The target was an MBL fold metallo-hydrolase from Pseudomonas.

Target sequence: MEPKHVEHLLISVEPHERRMSHWVYAPRVVDTRDGRVLLDLGGGPWDLVSTAQSATAVELLLRQYPGDREAVCLSICLADNSLWLGNCRVAAGDIPGALERAQA

Starting minibinder sequence: QSLVRIANMPGFEAKQRIRAIMDRVEQGDVEAAAAALREFEELRREFPGNREVEAQVRHAEFALRERFPIAEVLRSGAFNQ

Computed backbone of the complex, before any changes:
């Protein structure tokens, strides 16, 4: 997979074949200025549905496989690389738990 | 600056296109479903031999045919000539 660059952020996906030939594309985000990994959902159930960029943030639309639950939007603030679910800032170590709570 | 570089990810790209196609079918009827089946054939031809694309197209076709059993007949036109 060729990665996607958004300003100083490199967004790549790790394809993972699940049961019944379903494919999940788990995102990984790296700051290209220092190689720091901001987000890595590889090996997990979170599929990257789409990306969007605004003047201040990059938004990742994530959906949990399996199931048909609503997608969750995770935002990365371009100014300081902080991670947000809606108006709530989330520490990198809390991301999997926070994602599960947000979709409920 | 704000330059965005979009990497070529055929399987991921296919998933995005299939989602868009199925969204249009949700607003349509069996004719829209038949058109979607034609678009899936085109998608297969665009990424020949790609295991990710093939699997995802097959899943979408299956879901579509379950909902619209006669869409395949309308897509081909062969049975109505």
């Amino acid at each position: 997979m060729e990665p996607k660059h958004v300003e100083h952020l490199l967004i790549s996906v790790e394809p993972h074949e699940r049961r019944m030939s379903h494919w999940v594309y788990a995102p990984r985000v790296v700051d290209t200025r220092d190689g720091r990994v901001l987000l890595d959902l590889g090996g997990g159930p979170w599929d990257l549905v789409s990306t969007a960029q605004s003047a201040t943030a990059v938004e990742l639309l994530l959906r949990q496989y399996p199931g048909d639950r609503e997608a969750v939007c995770l935002s990365i603030c371009l100014a300081d690389n902080s991670l947000w679910l809606g108006n709530c800032r989330v520490a990198a170590g809390d991301i999997p738990g926070a994602l599960e709570r947000a979709q409920a | 600056q704000s330059l965005v570089r979009i990497a070529n990810m055929p399987g991921f790209e296919a998933k995005q296109r299939i989602r868009a196609i199925m969204d249009r079918v949700e607003q349509g009827d069996v004719e829209a479903a038949a058109a979607a089946l034609r678009e899936f054939e085109e998608l297969r031809r665009e990424f020949p031999g790609n295991r990710e694309v093939e699997a995802q197209v097959r899943h979408a076709e299956f879901a579509l045919r379950e909902r619209f059993p006669i869409a395949e007949v309308l897509r081909s036109g062969a049975f109505n000539q």

All structures were modeled, and every effect on binding was predicted from them rather than measured.

The first candidate, carrying the replacement F62E in helix 3 of the binder, was predicted to bind better than the starting design and became the incumbent. Neither the phenylalanine nor the glutamate held a steady contact with the target, so local contacts did not explain the gain. Elsewhere, binder V4 came to rest against target L9, and binder R5 gained packing and a salt bridge with target E7.

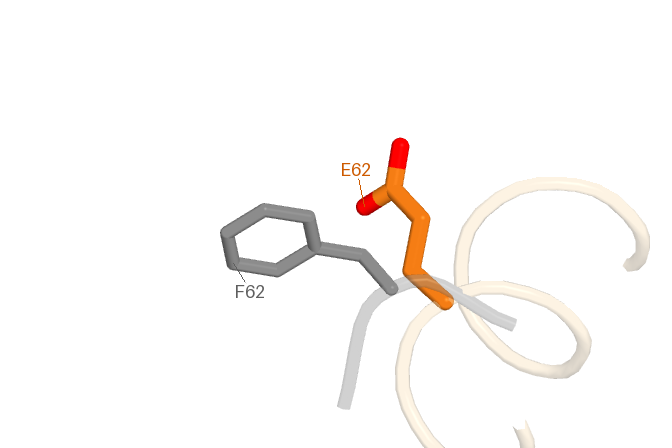
Binder replacement F62E, with the old side chain gray and the new one orange; target residues, blue in other close-ups, are too distant to appear. Here and below, any dashes link polar atoms that lie close in one sampled model; the text follows the consensus of the predictions, so the two can differ.

Together, R5K in strand 1 and K15M in helix 1 were predicted to destabilize the complex severely. Binder R5 had paired its backbone with target L9 and I11, lain against L10 and formed a salt bridge with E7. Binder K15 had packed against target Y25, formed a salt bridge with D47 and hydrogen-bonded to the L48 backbone. The candidate could not be placed reliably. Loss of the charge at position 15 was a plausible cause, although the replacements were not separated.

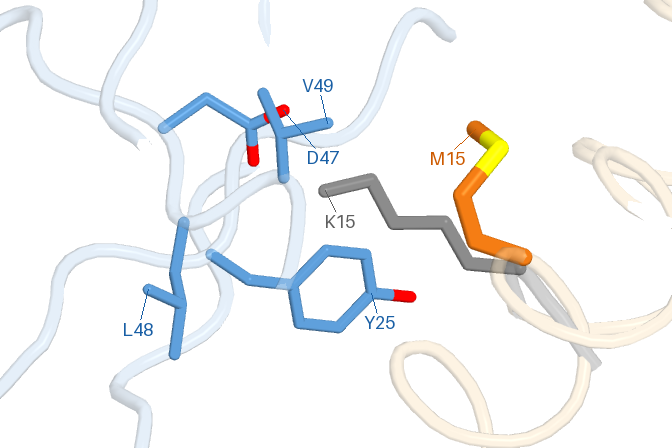
K15M overlaid on the incumbent's pose, with target Y25, D47, L48 and V49.

Q56N, in helix 3, was expected to hurt binding greatly. The binder's glutamine had both hydrogen-bonded to and leaned on target Y25, whereas the asparagine version had no dependable binding mode. Asparagine retains the amide but is one methylene shorter, and with the rest of the helix unchanged it may have been poorly positioned to reach a partner.

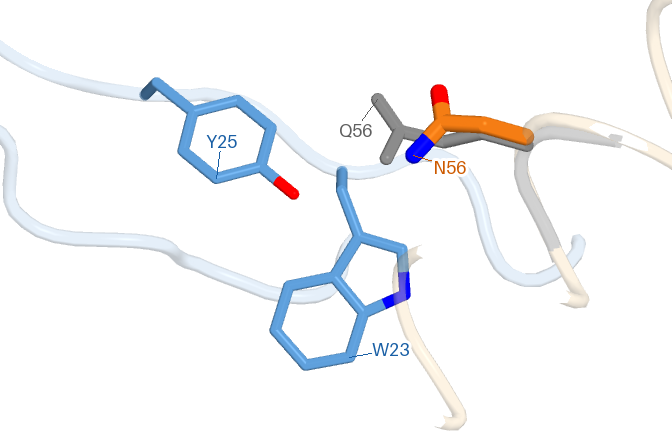
Q56N overlaid on the incumbent's pose, beside target W23 and Y25.

The helix 3 replacement R51V was predicted to be highly damaging. Binder R51 had formed a salt bridge with target E17, and with valine there the binder's position became uncertain. A short, uncharged side chain cannot supply that ion pair, and the beta-branching of valine may also have suited the helix poorly.

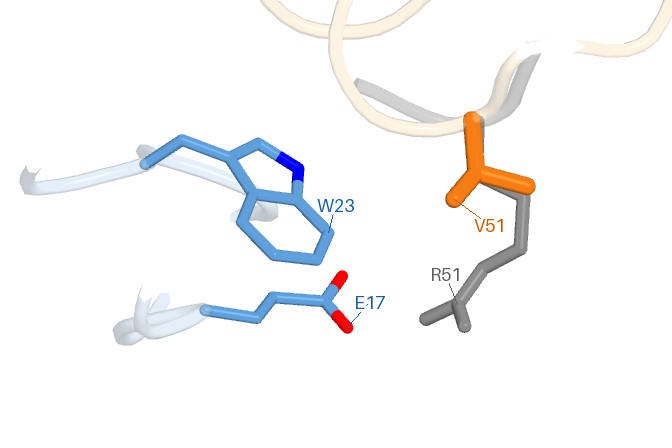
R51V overlaid on the incumbent's pose, with target E17 and W23.

A candidate combining A55G and Q56N was predicted to stabilize the complex, and both replacements joined F62E in the incumbent. Binder A55 had rested on target S21, while G55 only grazed S21 and W23. Binder N56 kept the hydrogen bond to target Y25, packed against W23 instead of Y25 and hydrogen-bonded to the W23 backbone. Elsewhere, the backbone of binder G11 gained a hydrogen bond to target Y25, and binder K15 exchanged its bond to the target L48 backbone for bonds to H22 and the W23 backbone. Binder H59 lost its hydrogen bond to the backbone of target M20.

Because Q56N alone had been far inferior in the same background, its effect depended on A55G. Removing the alanine methyl group may have let the helix settle close enough for the shorter amide to reach the target backbone. A55G was not tested by itself.

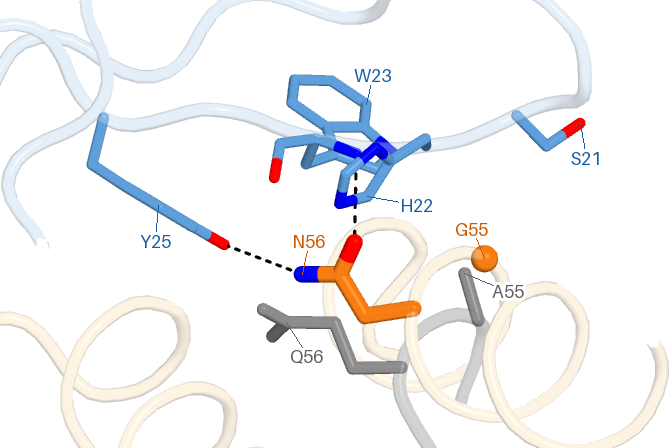
A55G and Q56N, with target S21, H22, W23 and Y25.

With E52L in helix 3, the binder was predicted to bind far worse than the new incumbent. Binder E52 had lain against target P15, W23 and Y25 while hydrogen-bonding to Y25, and the leucine variant yielded no trustworthy arrangement. Although these ring-bearing neighbors might seem to invite a hydrophobic residue, the result suggested that the polar tip of glutamate mattered alongside its packing.

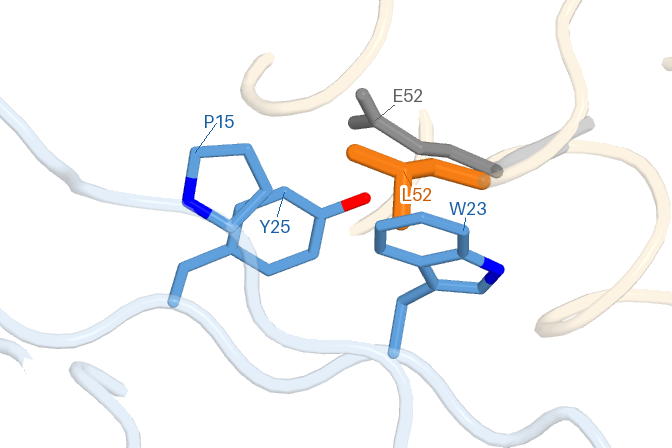
E52L overlaid on the incumbent's pose, among target P15, W23 and Y25.

The pairing of V4S in strand 1 with A7N in the following loop was far inferior by the score. Binder V4 had nestled among target L9, I11, Q53 and V58, and binder A7 had paired its backbone with target I11 while touching S12. No reliable complex emerged. Serine probably suited the largely nonpolar patch poorly, and asparagine may have crowded the backbone pairing, but this candidate could not distinguish the two effects.

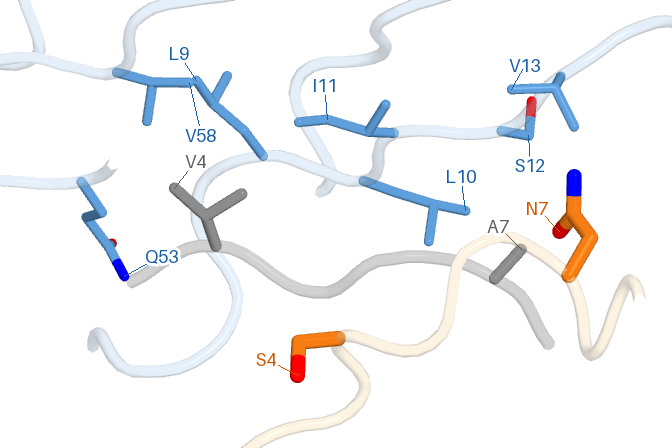
V4S and A7N overlaid on the incumbent's pose, with target L9, L10, I11, S12, V13, Q53 and V58.

F12A in helix 1, made together with R51M, was predicted to be strongly destabilizing. Binder F12 had covered target V13, Y25 and L48. In this incumbent, binder R51 supplemented its salt bridge to target E17 with packing and a backbone hydrogen bond to W23. The candidate's placement was unresolved, and either the missing aromatic ring or the missing charge could have been responsible.

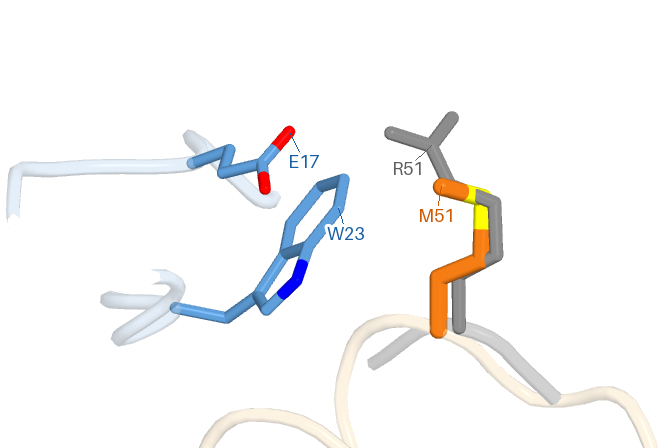
R51M overlaid on the incumbent's pose, near target E17 and W23.

Introducing F12W and G55M was expected to hurt badly. Both enlarged a binder residue facing the target, F12 against target V13, Y25 and L48, and G55 just within reach of target S21 and W23. With no credible pose to inspect, crowding at either site remained only an inference.

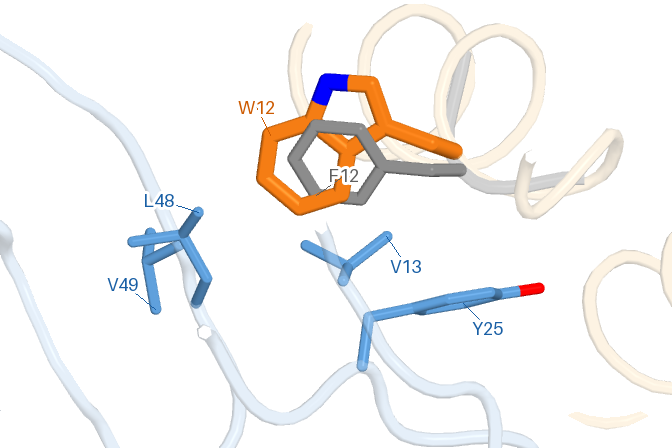
F12W overlaid on the incumbent's pose, with target V13, Y25, L48 and V49.

V4S alone was predicted to bind far worse. The serine made no lasting contact with the target, giving up the valine's packing against target L9, I11, Q53 and V58. The binder shifted, bringing its M9 against target M1 and its H59 against target Y65, but these contacts did not compensate. This isolated V4S as sufficient for a large predicted loss, consistent with valine serving as a hydrophobic anchor for the strand.

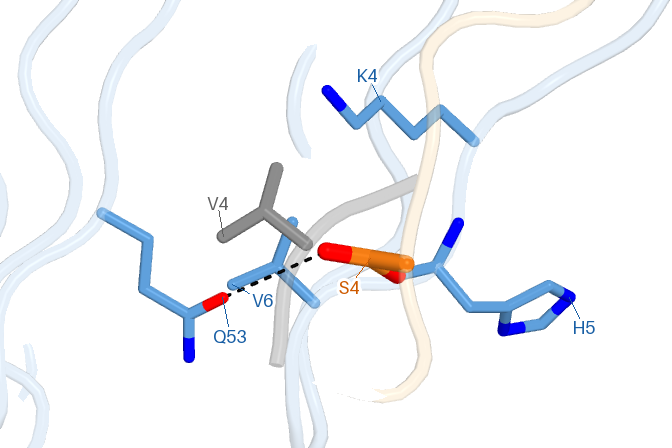
V4S, with the earlier binder overlaid on the new pose, near target K4, H5, V6 and Q53.

The adjacent replacements R51K and E52H were predicted to be severely damaging. Binder K51 still touched target W23 but lacked the salt bridge to E17 and the backbone hydrogen bond to W23. Binder H52 stayed against target P15 and W23 but lost both packing and hydrogen bonding with Y25. The pose moved, with new hydrogen bonds from the binder F12 backbone to target Y25 and from binder H59 to target Y65. Keeping a positive charge at position 51 thus did not preserve the salt bridge, at least beside H52.

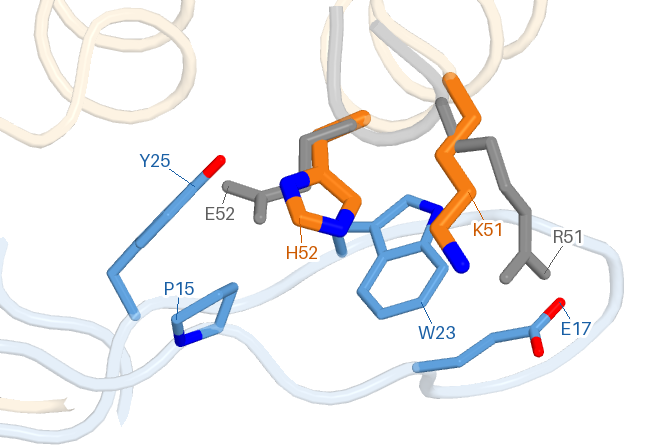
R51K and E52H, with target P15, E17, W23 and Y25.

The R5W candidate was inferior to the incumbent by the score. Arginine had provided the salt bridge to target E7, contact with L10 and backbone pairing with L9 and I11. Tryptophan instead lay against target K4 in a displaced pose. The loss of even the backbone hydrogen bonds suggested that the arginine side chain helped hold the binder strand in register.

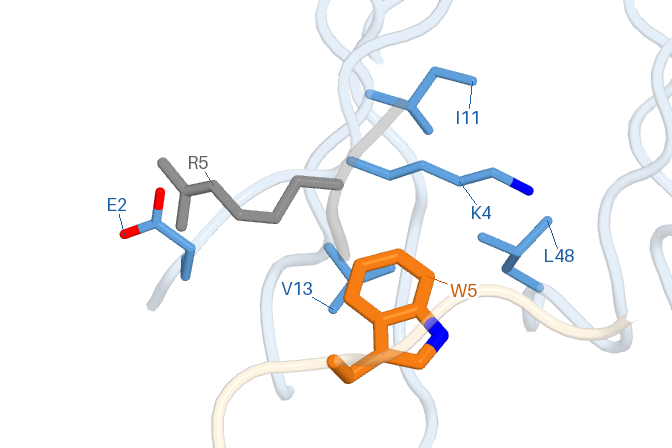
R5W, with the earlier binder overlaid on the new pose, alongside target E2, K4, I11, V13 and L48.

K15H combined with H59N in helix 3 was predicted to destabilize the complex greatly. Binder K15 had stretched along target Y25, forming a salt bridge with D47 and hydrogen bonds with H22 and the W23 backbone, while binder H59 had rested on target H22. The candidate found no well-defined position. Histidine, shorter and mostly neutral, seemed a poor substitute for lysine, though H59N may have contributed.

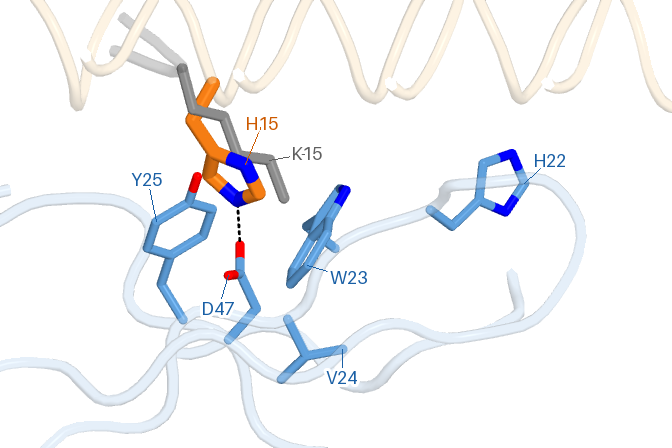
K15H, with target H22, W23, V24, Y25 and D47.

The single replacement K15L was expected to hurt severely. Leucine could in principle pack against target Y25, but it lacks the ammonium group that had engaged target D47, H22 and the W23 backbone, and no convincing complex was obtained. Every candidate that removed this lysine fared far worse, and this one pointed most directly to a need for its charged tip.

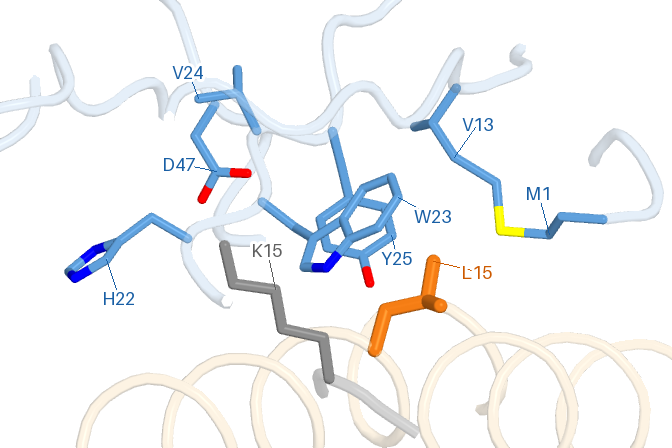
K15L, with target M1, V13, H22, W23, V24, Y25 and D47.

A binder bearing V4H and E52Y was predicted to bind much worse. Histidine put a larger, polar ring where valine had fitted among target L9, I11, Q53 and V58, and tyrosine added bulk where glutamate had met target P15, W23 and Y25. Either could have disrupted the fit, and the modeled geometry was too uncertain to show which.

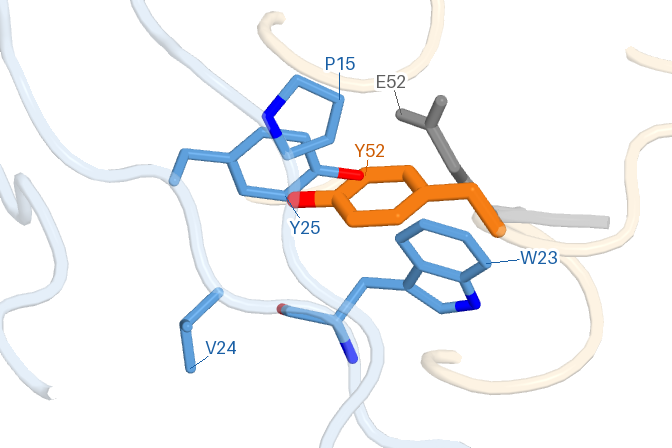
E52Y overlaid on the incumbent's pose, with target P15, W23, V24 and Y25.

S2R, in the binder's N-terminal loop, together with G55M was far inferior by the score. Binder S2 had only brushed target V6, E7 and Q53, as binder G55 had target S21 and W23, so lost contacts hardly explained why the candidate could not be positioned with confidence. Both candidates containing G55M fared poorly, which suggested limited room there, but that replacement was never examined alone.

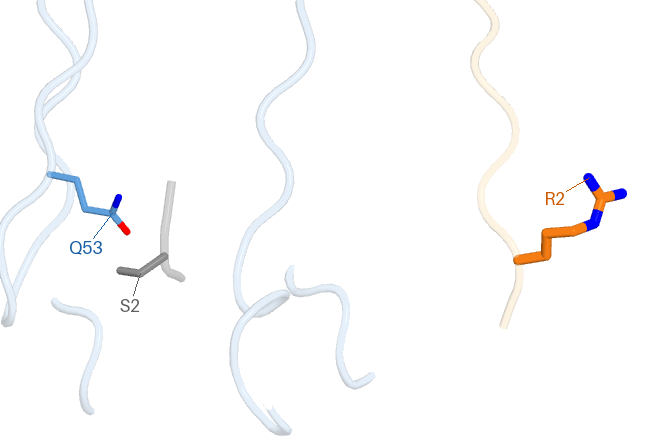
S2R overlaid on the incumbent's pose, beside target Q53.

M9H, in the loop between strand 1 and helix 1, was predicted to be advantageous and was retained. Methionine had contacted only target V13, whereas histidine kept that contact and also lay against target P15 and Y25. Its flat ring probably complemented the proline and tyrosine rings better than the flexible methionine chain had.

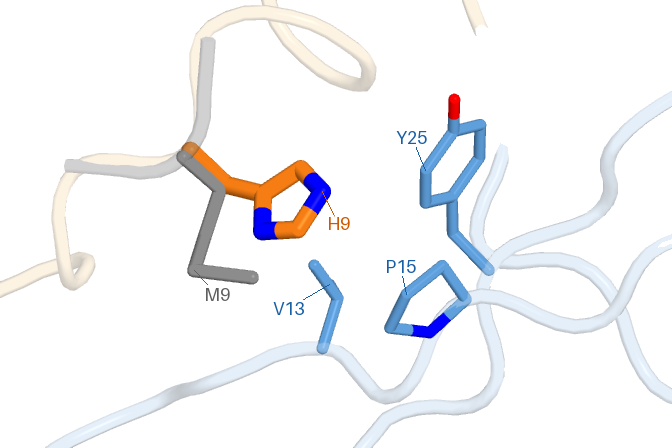
M9H, with target V13, P15 and Y25.

The best design overall carried M9H, A55G, Q56N and F62E. It was predicted to bind far better than the starting design, and its interface was modeled with confidence.

Final minibinder sequence: QSLVRIANHPGFEAKQRIRAIMDRVEQGDVEAAAAALREFEELRREFPGNREVEGNVRHAEEALRERFPIAEVLRSGAFNQ

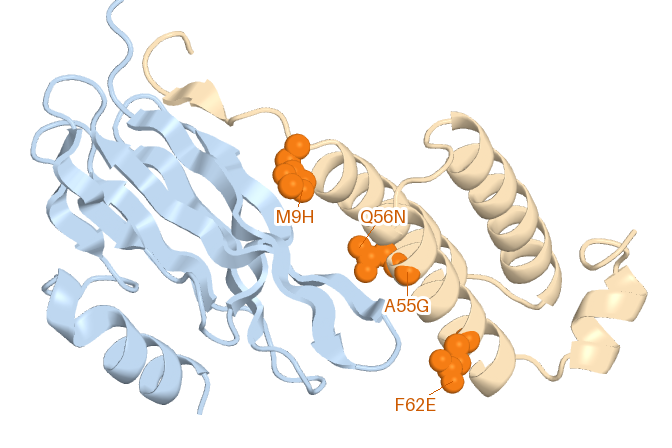
The whole final complex, with the target pale blue, the binder pale orange and the side chains that differ from the start as orange spheres.

Taken together, the predictions favored a binder that paired its backbone, through L3, R5 and A7, with target H8, L9 and I11. Along this segment they preferred a compact hydrophobic valine at binder position 4, facing target L9, I11 and V58, and arginine at position 5 opposite target E7. A second group of binder residues surrounded target W23 and Y25. Here the favored residues were histidine at position 9, phenylalanine at 12 (varied only alongside other replacements), lysine at 15 reaching target D47, arginine at 51 reaching target E17, and glutamate at 52 hydrogen-bonding to target Y25. Asparagine at binder position 56 was favored only together with glycine at 55, and glutamate was preferred to phenylalanine at 62 despite making no steady contact.

The predictions argued against a polar residue at binder position 4, a bulky aromatic at 5, and hydrophobic substitutes for the charged residues at 15, 51 and 52. Less certainly, they also disfavored changing the size of the side chain at 12 or adding bulk at 55.